# Shaping a minibinder against a DUF5655 domain-containing protein

The target, a DUF5655 domain-containing protein from Bacteroidota: MQTCPKCERELRNPNQWHNCVKVNIGDLFKNKAEELEFIFDRLLAEIIDWENIVVGATKNCVVFVHHKTFLIVRPMKTQLDIKFYSEREQNDFPIIKSLVLNTKHENHIRISSLDELTTEIYGLIKQSYQMS

The starting binder, 70 residues long: MEAALRELLSAQEEARRSGEMQIVEVEVEGRTLIVTVPPDVEVSAEELERRLREALKEPGEEVVDLFPRQ

Structure prediction before any mutation:
């Protein structure tokens, strides 16, 4: 285990990819349902190996970028909000909210347990990634 | 507006210093905007303000591109 000199995150080796910011992603999950961070870790594990991804955190959310932002994950008190984009209208379950923005659709999925994180959700995120 | 510009300029400086893209959330005129700041671009305070004002014309949009590729 080595500590990154810039962000103080523990790394398995010095070349390991990580979100290199001093305040880390885990801080977003404090005082929220414990399952949310587990869901996020599973989601990150699936997505991290996709080509040319940058992951960062704001004070409120985790942002995933591939050329353009394609996924925003926002921990709420008891649910994880998953926001992604599409070129076409998508209002079917599991999408609970969709907004039309100029040239694209902004879609939301909200889940509270690992059981709700399905291959369909990964497919929707991949679609947003491919249009970024 | 002044606070958002300070945050964006600070993020731009950090992006250049670190060589890493910075992702910031700024608040302006009651809206929260998410901005990615690339490490290889310098934009003046005046031009950032112009772009921010233009972005605010698009109601409801949270993610804005203030550094479009040329």
């Amino acid at each position: 285990m080595q500590t990154c000199p810039k962000c103080e995150r523990e790394l398995r080796n010095p070349n390991q990819w990580h979100n290199c910011v001093k305040v880390n992603i885990g801080d977003l999950f404090k005082n929220k349902a414990e399952e949310l961070e587990f869901i996020f870790d599973r989601l990150l594990a699936e997505i991290i190996d996709w080509e040319n991804i940058v992951v960062g955190a704001t004070k409120n959310c985790v942002v995933f970028v591939h050329h353009k932002t394609f996924l925003i994950v926002r921990p709420m008190k008891t649910q994880l909000d998953i926001k992604f984009y599409s070129e076409r209208e998508q209002n079917d379950f599991p999408i609970i909210k969709s907004l039309v923005l100029n040239t694209k659709h902004e879609n939301h999925i909200r889940i509270s347990s690992l059981d709700e994180l399905t291959t369909e959700i990964y497919g929707l995120i991949k679609q947003s990634y491919q249009m970024s | 507006m002044e606070a958002a510009l300070r945050e964006l300029l600070s993020a731009q400086e950090e992006a250049r210093r670190s060589g890493e893209m910075q992702i910031v959330e700024v608040e302006v005129e009651g809206r929260t905007l998410i901005v990615t700041v690339p490490p290889d671009v310098e934009v003046s305070a005046e031009e950032l303000e112009r772009r921010l004002r233009e972005a605010l014309k698009e109601p409801g949009e949270e993610v804005v591109d203030l550094f479009p590729r040329q």

The site centers on target strands bearing the nonpolar V54, V63, V65 and I72. Around them lie polar loop residues (T58, N60, K68, T69), a charged patch (R74, K83, E106), and R9, R12 and W17 near the N-terminus. At the start, binder M21 rests on target V65, and binder I23 and I34 on target V63. Binder E25 hydrogen-bonds to target T58 and N60, and binder V63 lies against target T69.

None of these binders has been made or assayed, and all structures and binding effects are computed. Every substitution is in the binder, and each design is built on and compared with the running best.

## Design 1: E62K

Binder loop residue E62 forms salt bridges with target R74 and K83. Lysine is predicted to impair binding, and the model cannot place the binder reliably. A positive charge facing two others is probably repelled. The starting binder remains the running best.

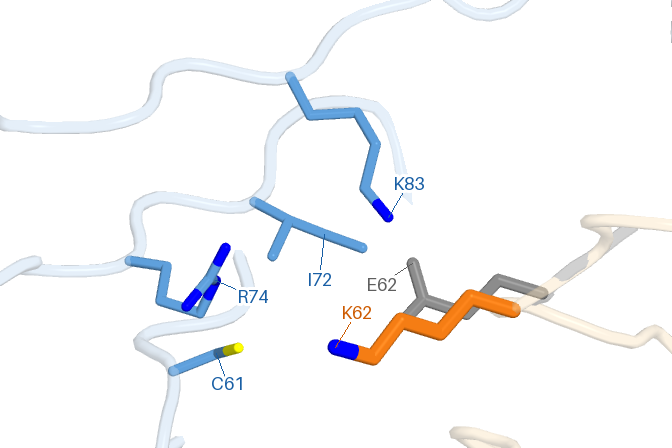
E62K near target R74 and K83, with the old side chain gray, the new one orange and target residues blue. The close-ups each come from a single predicted structure, whose polar contacts are dashed; the text goes by what most predictions agree on, which may be fewer bonds.

## Design 2: Q22L/V24I/E61Q

In the binder's first strand, Q22 has no stable partner and V24 grazes target T58. Loop residue E61 brushes target L101. This design is a better predicted binder and becomes the running best.

The new side chains add only faint contacts, I24 with target N19 and Q61 with target N102. Elsewhere, binder E20 pairs with target R9, and binder D65 engages target K68 and T69. The gain may come from this wider fit, but no single substitution can be credited.

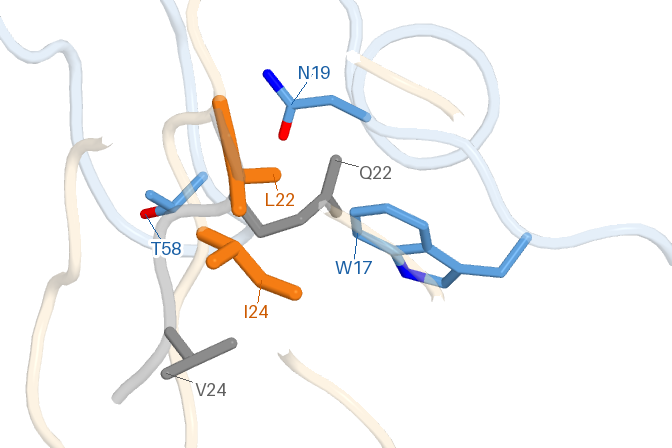
V24I and Q22L with target W17, N19 and T58.

## Design 3: Q61E/E62S

Binder Q61 lightly touches target L101 and N102, while E62 pairs with target K83 but sits near the like-charged E106. Predicted binding is essentially unchanged, and neither substitution is kept.

S62 hydrogen-bonds to both K83 and E106, and E61 only brushes L101. The loss of a salt bridge may be offset by relief from repulsion.

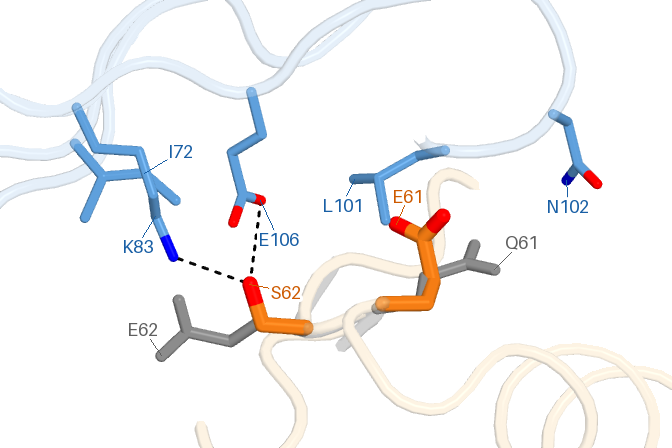
Q61E/E62S near target K83, L101, N102 and E106.

## Design 4: E20K/E62G

Both binder loop glutamates form salt bridges, E20 with target R9 and E62 with target K83. The predicted effect is positive, and both substitutions are carried forward.

Neither new residue holds a contact, but the binder shifts. Its E14 now pairs with target R9, its I34 meets target I72, and its E58 meets target L101. Glycine's flexibility and the removal of a charge near E106 may permit a better fit, although K20 could also contribute.

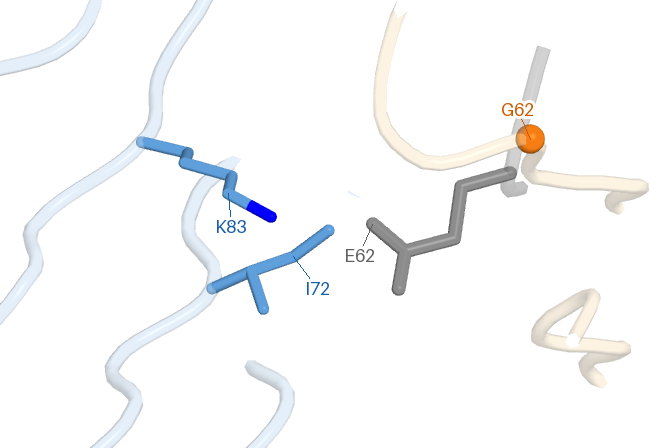
E62G near target I72 and K83.

## Design 5: F67P

Near the binder's C-terminus, F67 leans on target K68. Proline gives a better predicted binder, the new running best.

P67 has no lasting target contact, so the contacts do not explain the gain. Proline might stiffen the loop that follows the third strand.

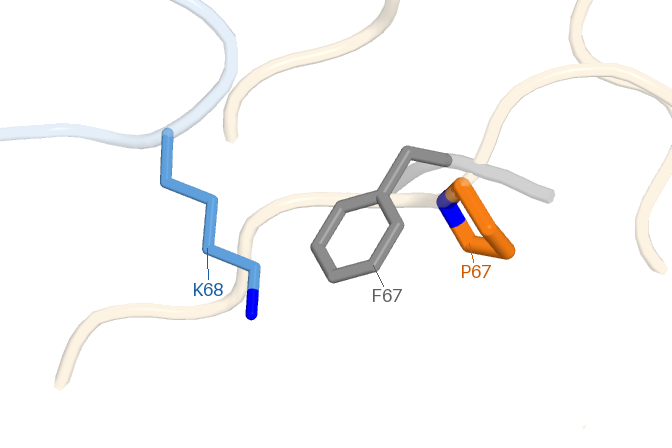
F67P beside target K68.

## Design 6: D65N

Binder D65, in the third strand, packs against target K68 and T69 and hydrogen-bonds to T69's side chain and backbone. The predicted effect is negative, so aspartate stays.

N65 keeps the hydrogen bonds but loses the packing on T69. Since the two side chains are similar in size, the negative charge near K68 probably matters.

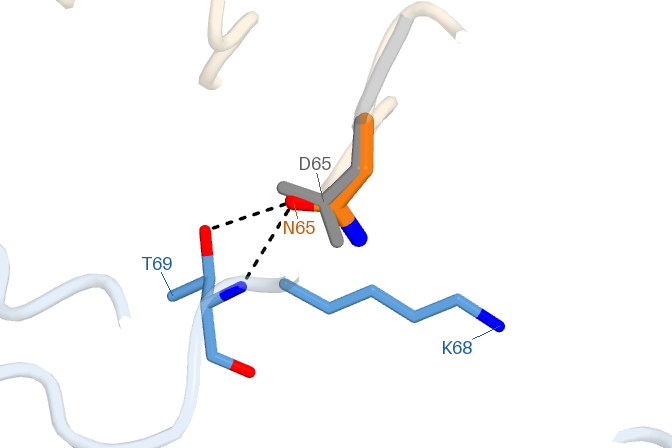
D65N with target K68 and T69, the old binder overlaid on the new pose.

## Design 7: S10A

S10, in the binder's first helix, has no regular partner. Alanine makes no appreciable difference to predicted binding and is not adopted. Its methyl group reaches target W17, a contact apparently too small to matter.

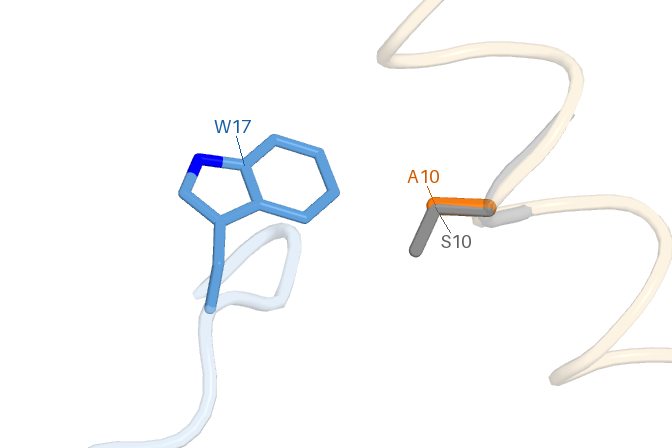
S10A beside target W17, the old binder overlaid on the new pose.

## Design 8: E58D/P59S

Binder loop residues E58 and P59 both rest on target L101, and E58 also packs against target N102 and hydrogen-bonds to its backbone. The pair yields a poorer predicted binder and is dropped.

The shorter D58 keeps L101 but loses N102, while S59 only skims target L99 and L101. Either reduced reach or the loss of proline's nonpolar ring could be responsible.

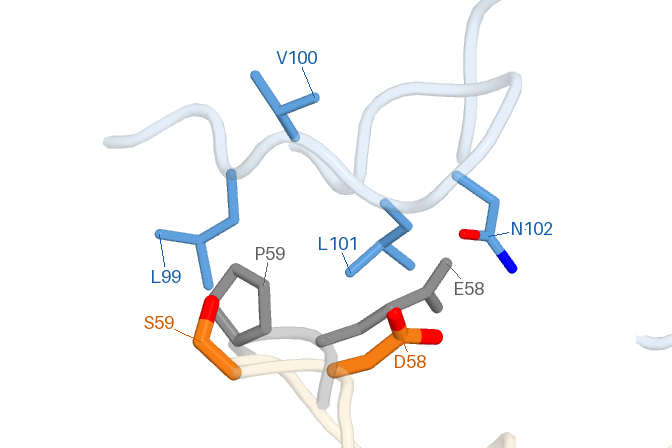
E58D/P59S with target L99, V100, L101 and N102.

## Design 9: V41A

V41 lies in a binder loop with no consistent target contact. Alanine is predicted to improve binding and joins the running best.

A41 makes no contact either, though binder S10 gains a hydrogen bond to target Q16. The effect is presumably indirect, perhaps a small adjustment within the binder.

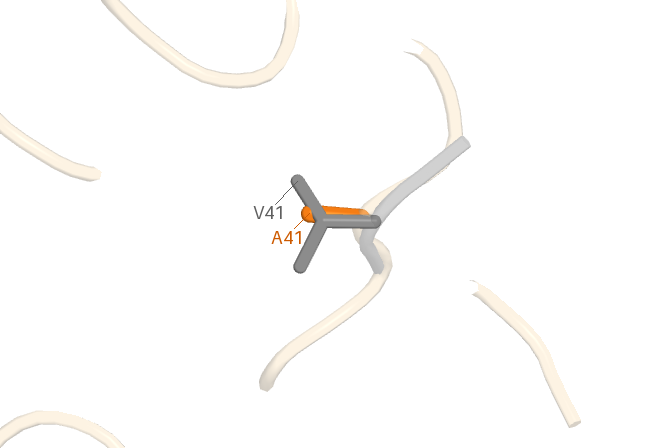
V41A, the old binder overlaid on the new pose, with no target residue close enough to draw.

## Design 10: L22Q/Q61E

Binder L22 grazes target R9. Binder Q61 now packs on target I72 and hydrogen-bonds to target K83 and, through a backbone bond, to E106. Restoring the two starting residues is predicted to impair binding, so the running best stands.

Q22 has no stable contact, and E61 gains salt bridges to target R74 and K83 but leaves I72. The binder's first helix also loses its links from E7 to target N19 and from E14 to target R9. These losses may outweigh the new charge pairs.

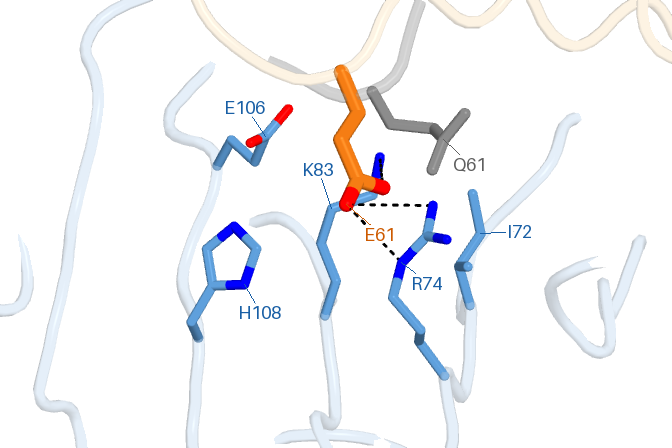
Q61E among target I72, R74, K83 and E106.

## Design 11: R17E/D65Q

Binder R17, in the first helix, rests on target M1 near the like-charged R12, while D65 grips target K68 and T69. The predicted effect is strongly negative, and both substitutions are discarded.

E17 finds no partner, even in R12. Q65 keeps only K68, and binder V63 also comes off T69. A longer, neutral side chain probably fits this loop badly, consistent with design 6, but R17E may share the blame.

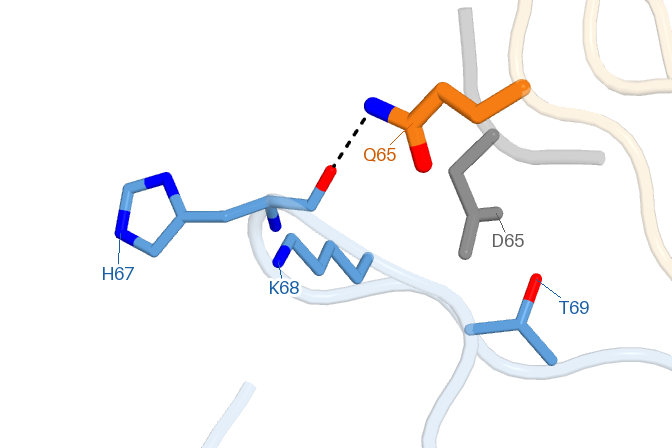
D65Q with target H67, K68 and T69.

## Design 12: E7M/E13F/Q61E

In the binder's first helix, E7 packs on target W17 and N19 and hydrogen-bonds to N19, while E13 pairs with target R12. Q61 touches target I72, K83 and E106. This is a poorer predicted binder and is set aside.

M7 retains only W17, and F13 has no stable partner. E61 again trades I72 for salt bridges, and binder I34 loses target V63 and I72. The helix's polar partners seem ill suited to nonpolar replacements, though the three effects cannot be separated.

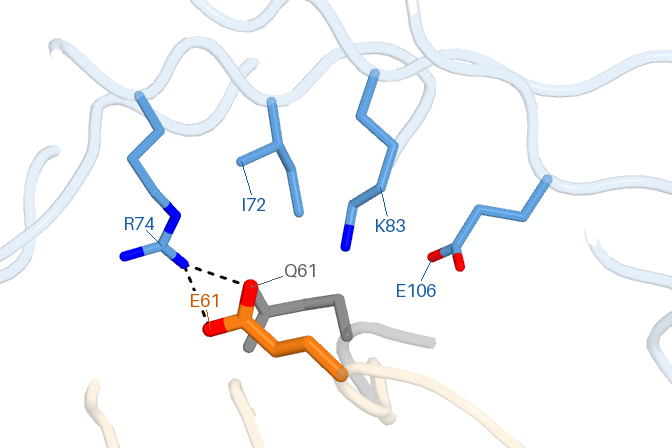
Q61E near target I72, R74, K83 and E106.

## Design 13: Q61E

Here binder Q61, with its contacts to target I72, K83 and E106, changes alone. Glutamate is predicted to impair binding, so glutamine stays.

E61 forms salt bridges with target R74 and K83 and keeps the backbone bond to E106. However, both it and binder I34 lose target I72, and binder E7 loses its bond to target N19. The charge probably draws the loop away from useful packing. In design 3, where Q61E accompanied E62S without a net penalty, Q61 had no I72 contact to lose.

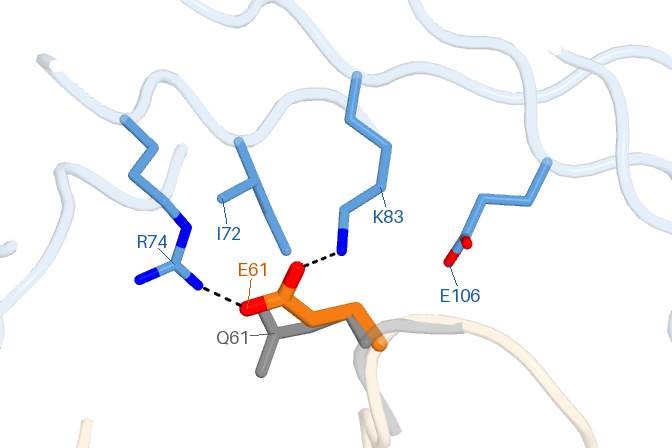
Q61E alone, with target I72, R74, K83 and E106.

## Design 14: M21A/T36D/L56R

Binder M21 covers target V54 and V65. T36, in the second strand, brushes target V65 and T69, and L56, in the second helix, has no steady partner. The result is a much poorer predicted binder and is not kept.

No reliable pose emerges, so the new contacts are unknown. Alanine could uncover the valines, aspartate could put a charge beside them, and arginine could disturb the binder's fold.

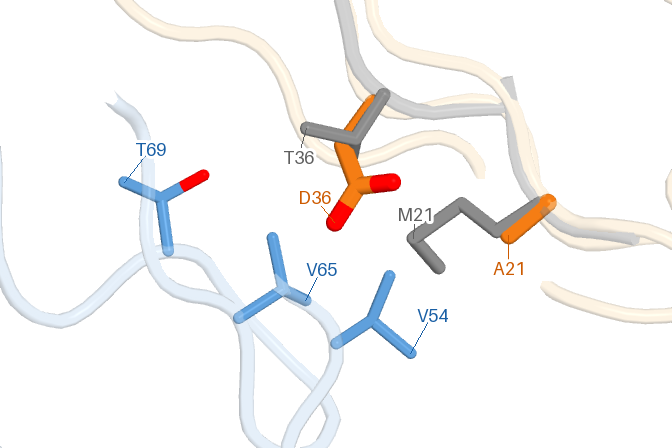
M21A and T36D with target V54, V65 and T69, the variant overlaid on the earlier pose.

## Design 15: M21K

Only binder M21, the loop residue over target V54 and V65, changes. Lysine is predicted to impair binding severely, and methionine is retained.

K21 still lies on both valines and adds a hydrogen bond to target H66's backbone. Other contacts rearrange, with binder E7, E25 and I34 losing target N19, N60 and I72, respectively. A charged tip is probably costly on this nonpolar patch, even when the side chain is long enough to cover it.

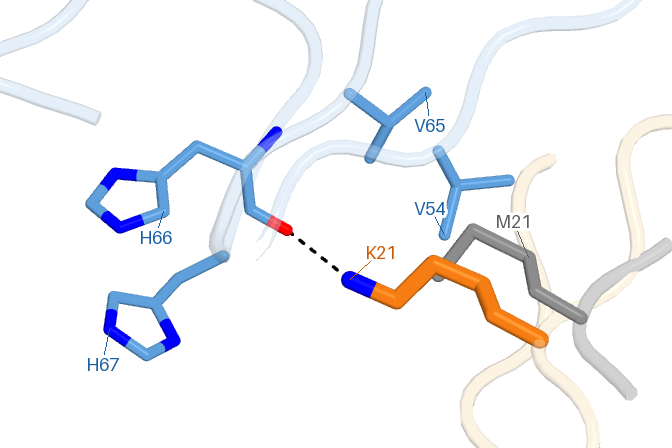
M21K with target V54, V65, H66 and H67.

## Design 16: R16D/E27Q/G60N

Binder R16 (first helix) and E27 (first strand) have no stable partners, while loop residue G60 skims target L99 and E106. The predicted effect is sharply negative, leaving the running best unchanged.

D16 and Q27 remain unpartnered. N60 hydrogen-bonds to target E106, but binder E58 now sits near that same negative charge, and binder E7 and E25 lose their bonds to target N19 and N60. Replacing glycine may distort the loop, though this design does not isolate the cause.

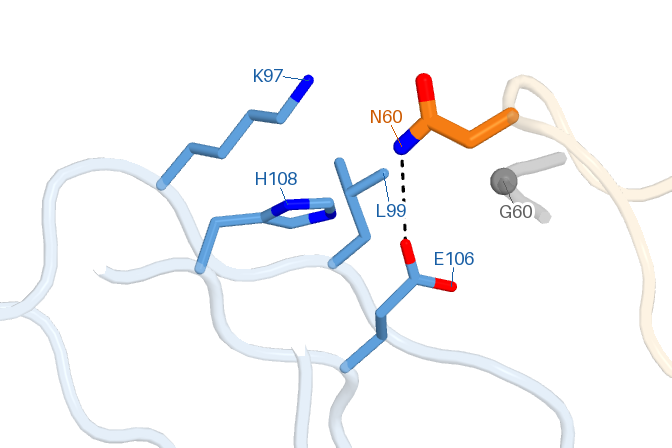
G60N near target K97, L99, E106 and H108.

## The final binder

The overall best is design 9, which carries E20K/Q22L/V24I/V41A/E61Q/E62G/F67P. It is a far better predicted binder than the start, with a confidently modelled interface.

Its sequence: MEAALRELLSAQEEARRSGKMLIIEVEVEGRTLIVTVPPDAEVSAEELERRLREALKEPGQGVVDLPPRQ

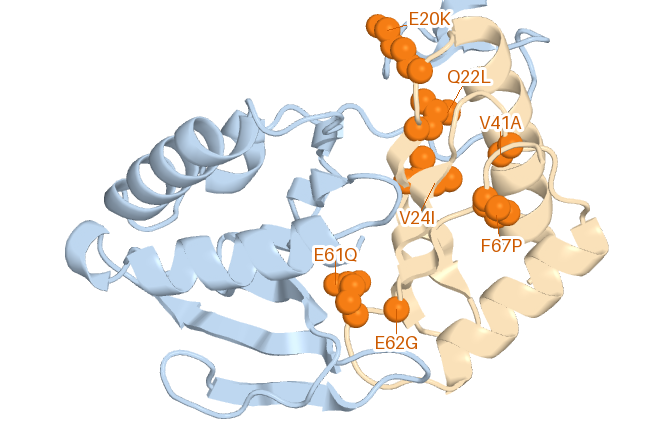
The final complex, with the target pale blue, the binder pale orange and side chains that differ from the start shown as orange spheres.

## What this target wants

The predictions favor nonpolar cover for the target's strands: binder M21 over target V54 and V65, I23 on target V63, and I34 on target V63 and I72. Of these binder positions only 21 is probed, and lysine there is heavily penalized.

Around this core, they favor a short, acidic D65 against target K68 and T69, and a neutral Q61 that reaches both target I72 and K83. Binder E58 and P59 hold the target's L101–N102 loop. Binder E7, E13, E14 and E25 supply polar links to target N19, R12, R9 and T58/N60, respectively, though none is varied alone. Away from direct contact, the models prefer binder A41 and P67, and G62 in combination with K20.

The predictions argue against lysine at binder position 62, an amide at 65, and glutamate at 61 once that residue packs on target I72. Here, a new salt bridge or hydrogen bond is not expected to help if the surrounding fit suffers.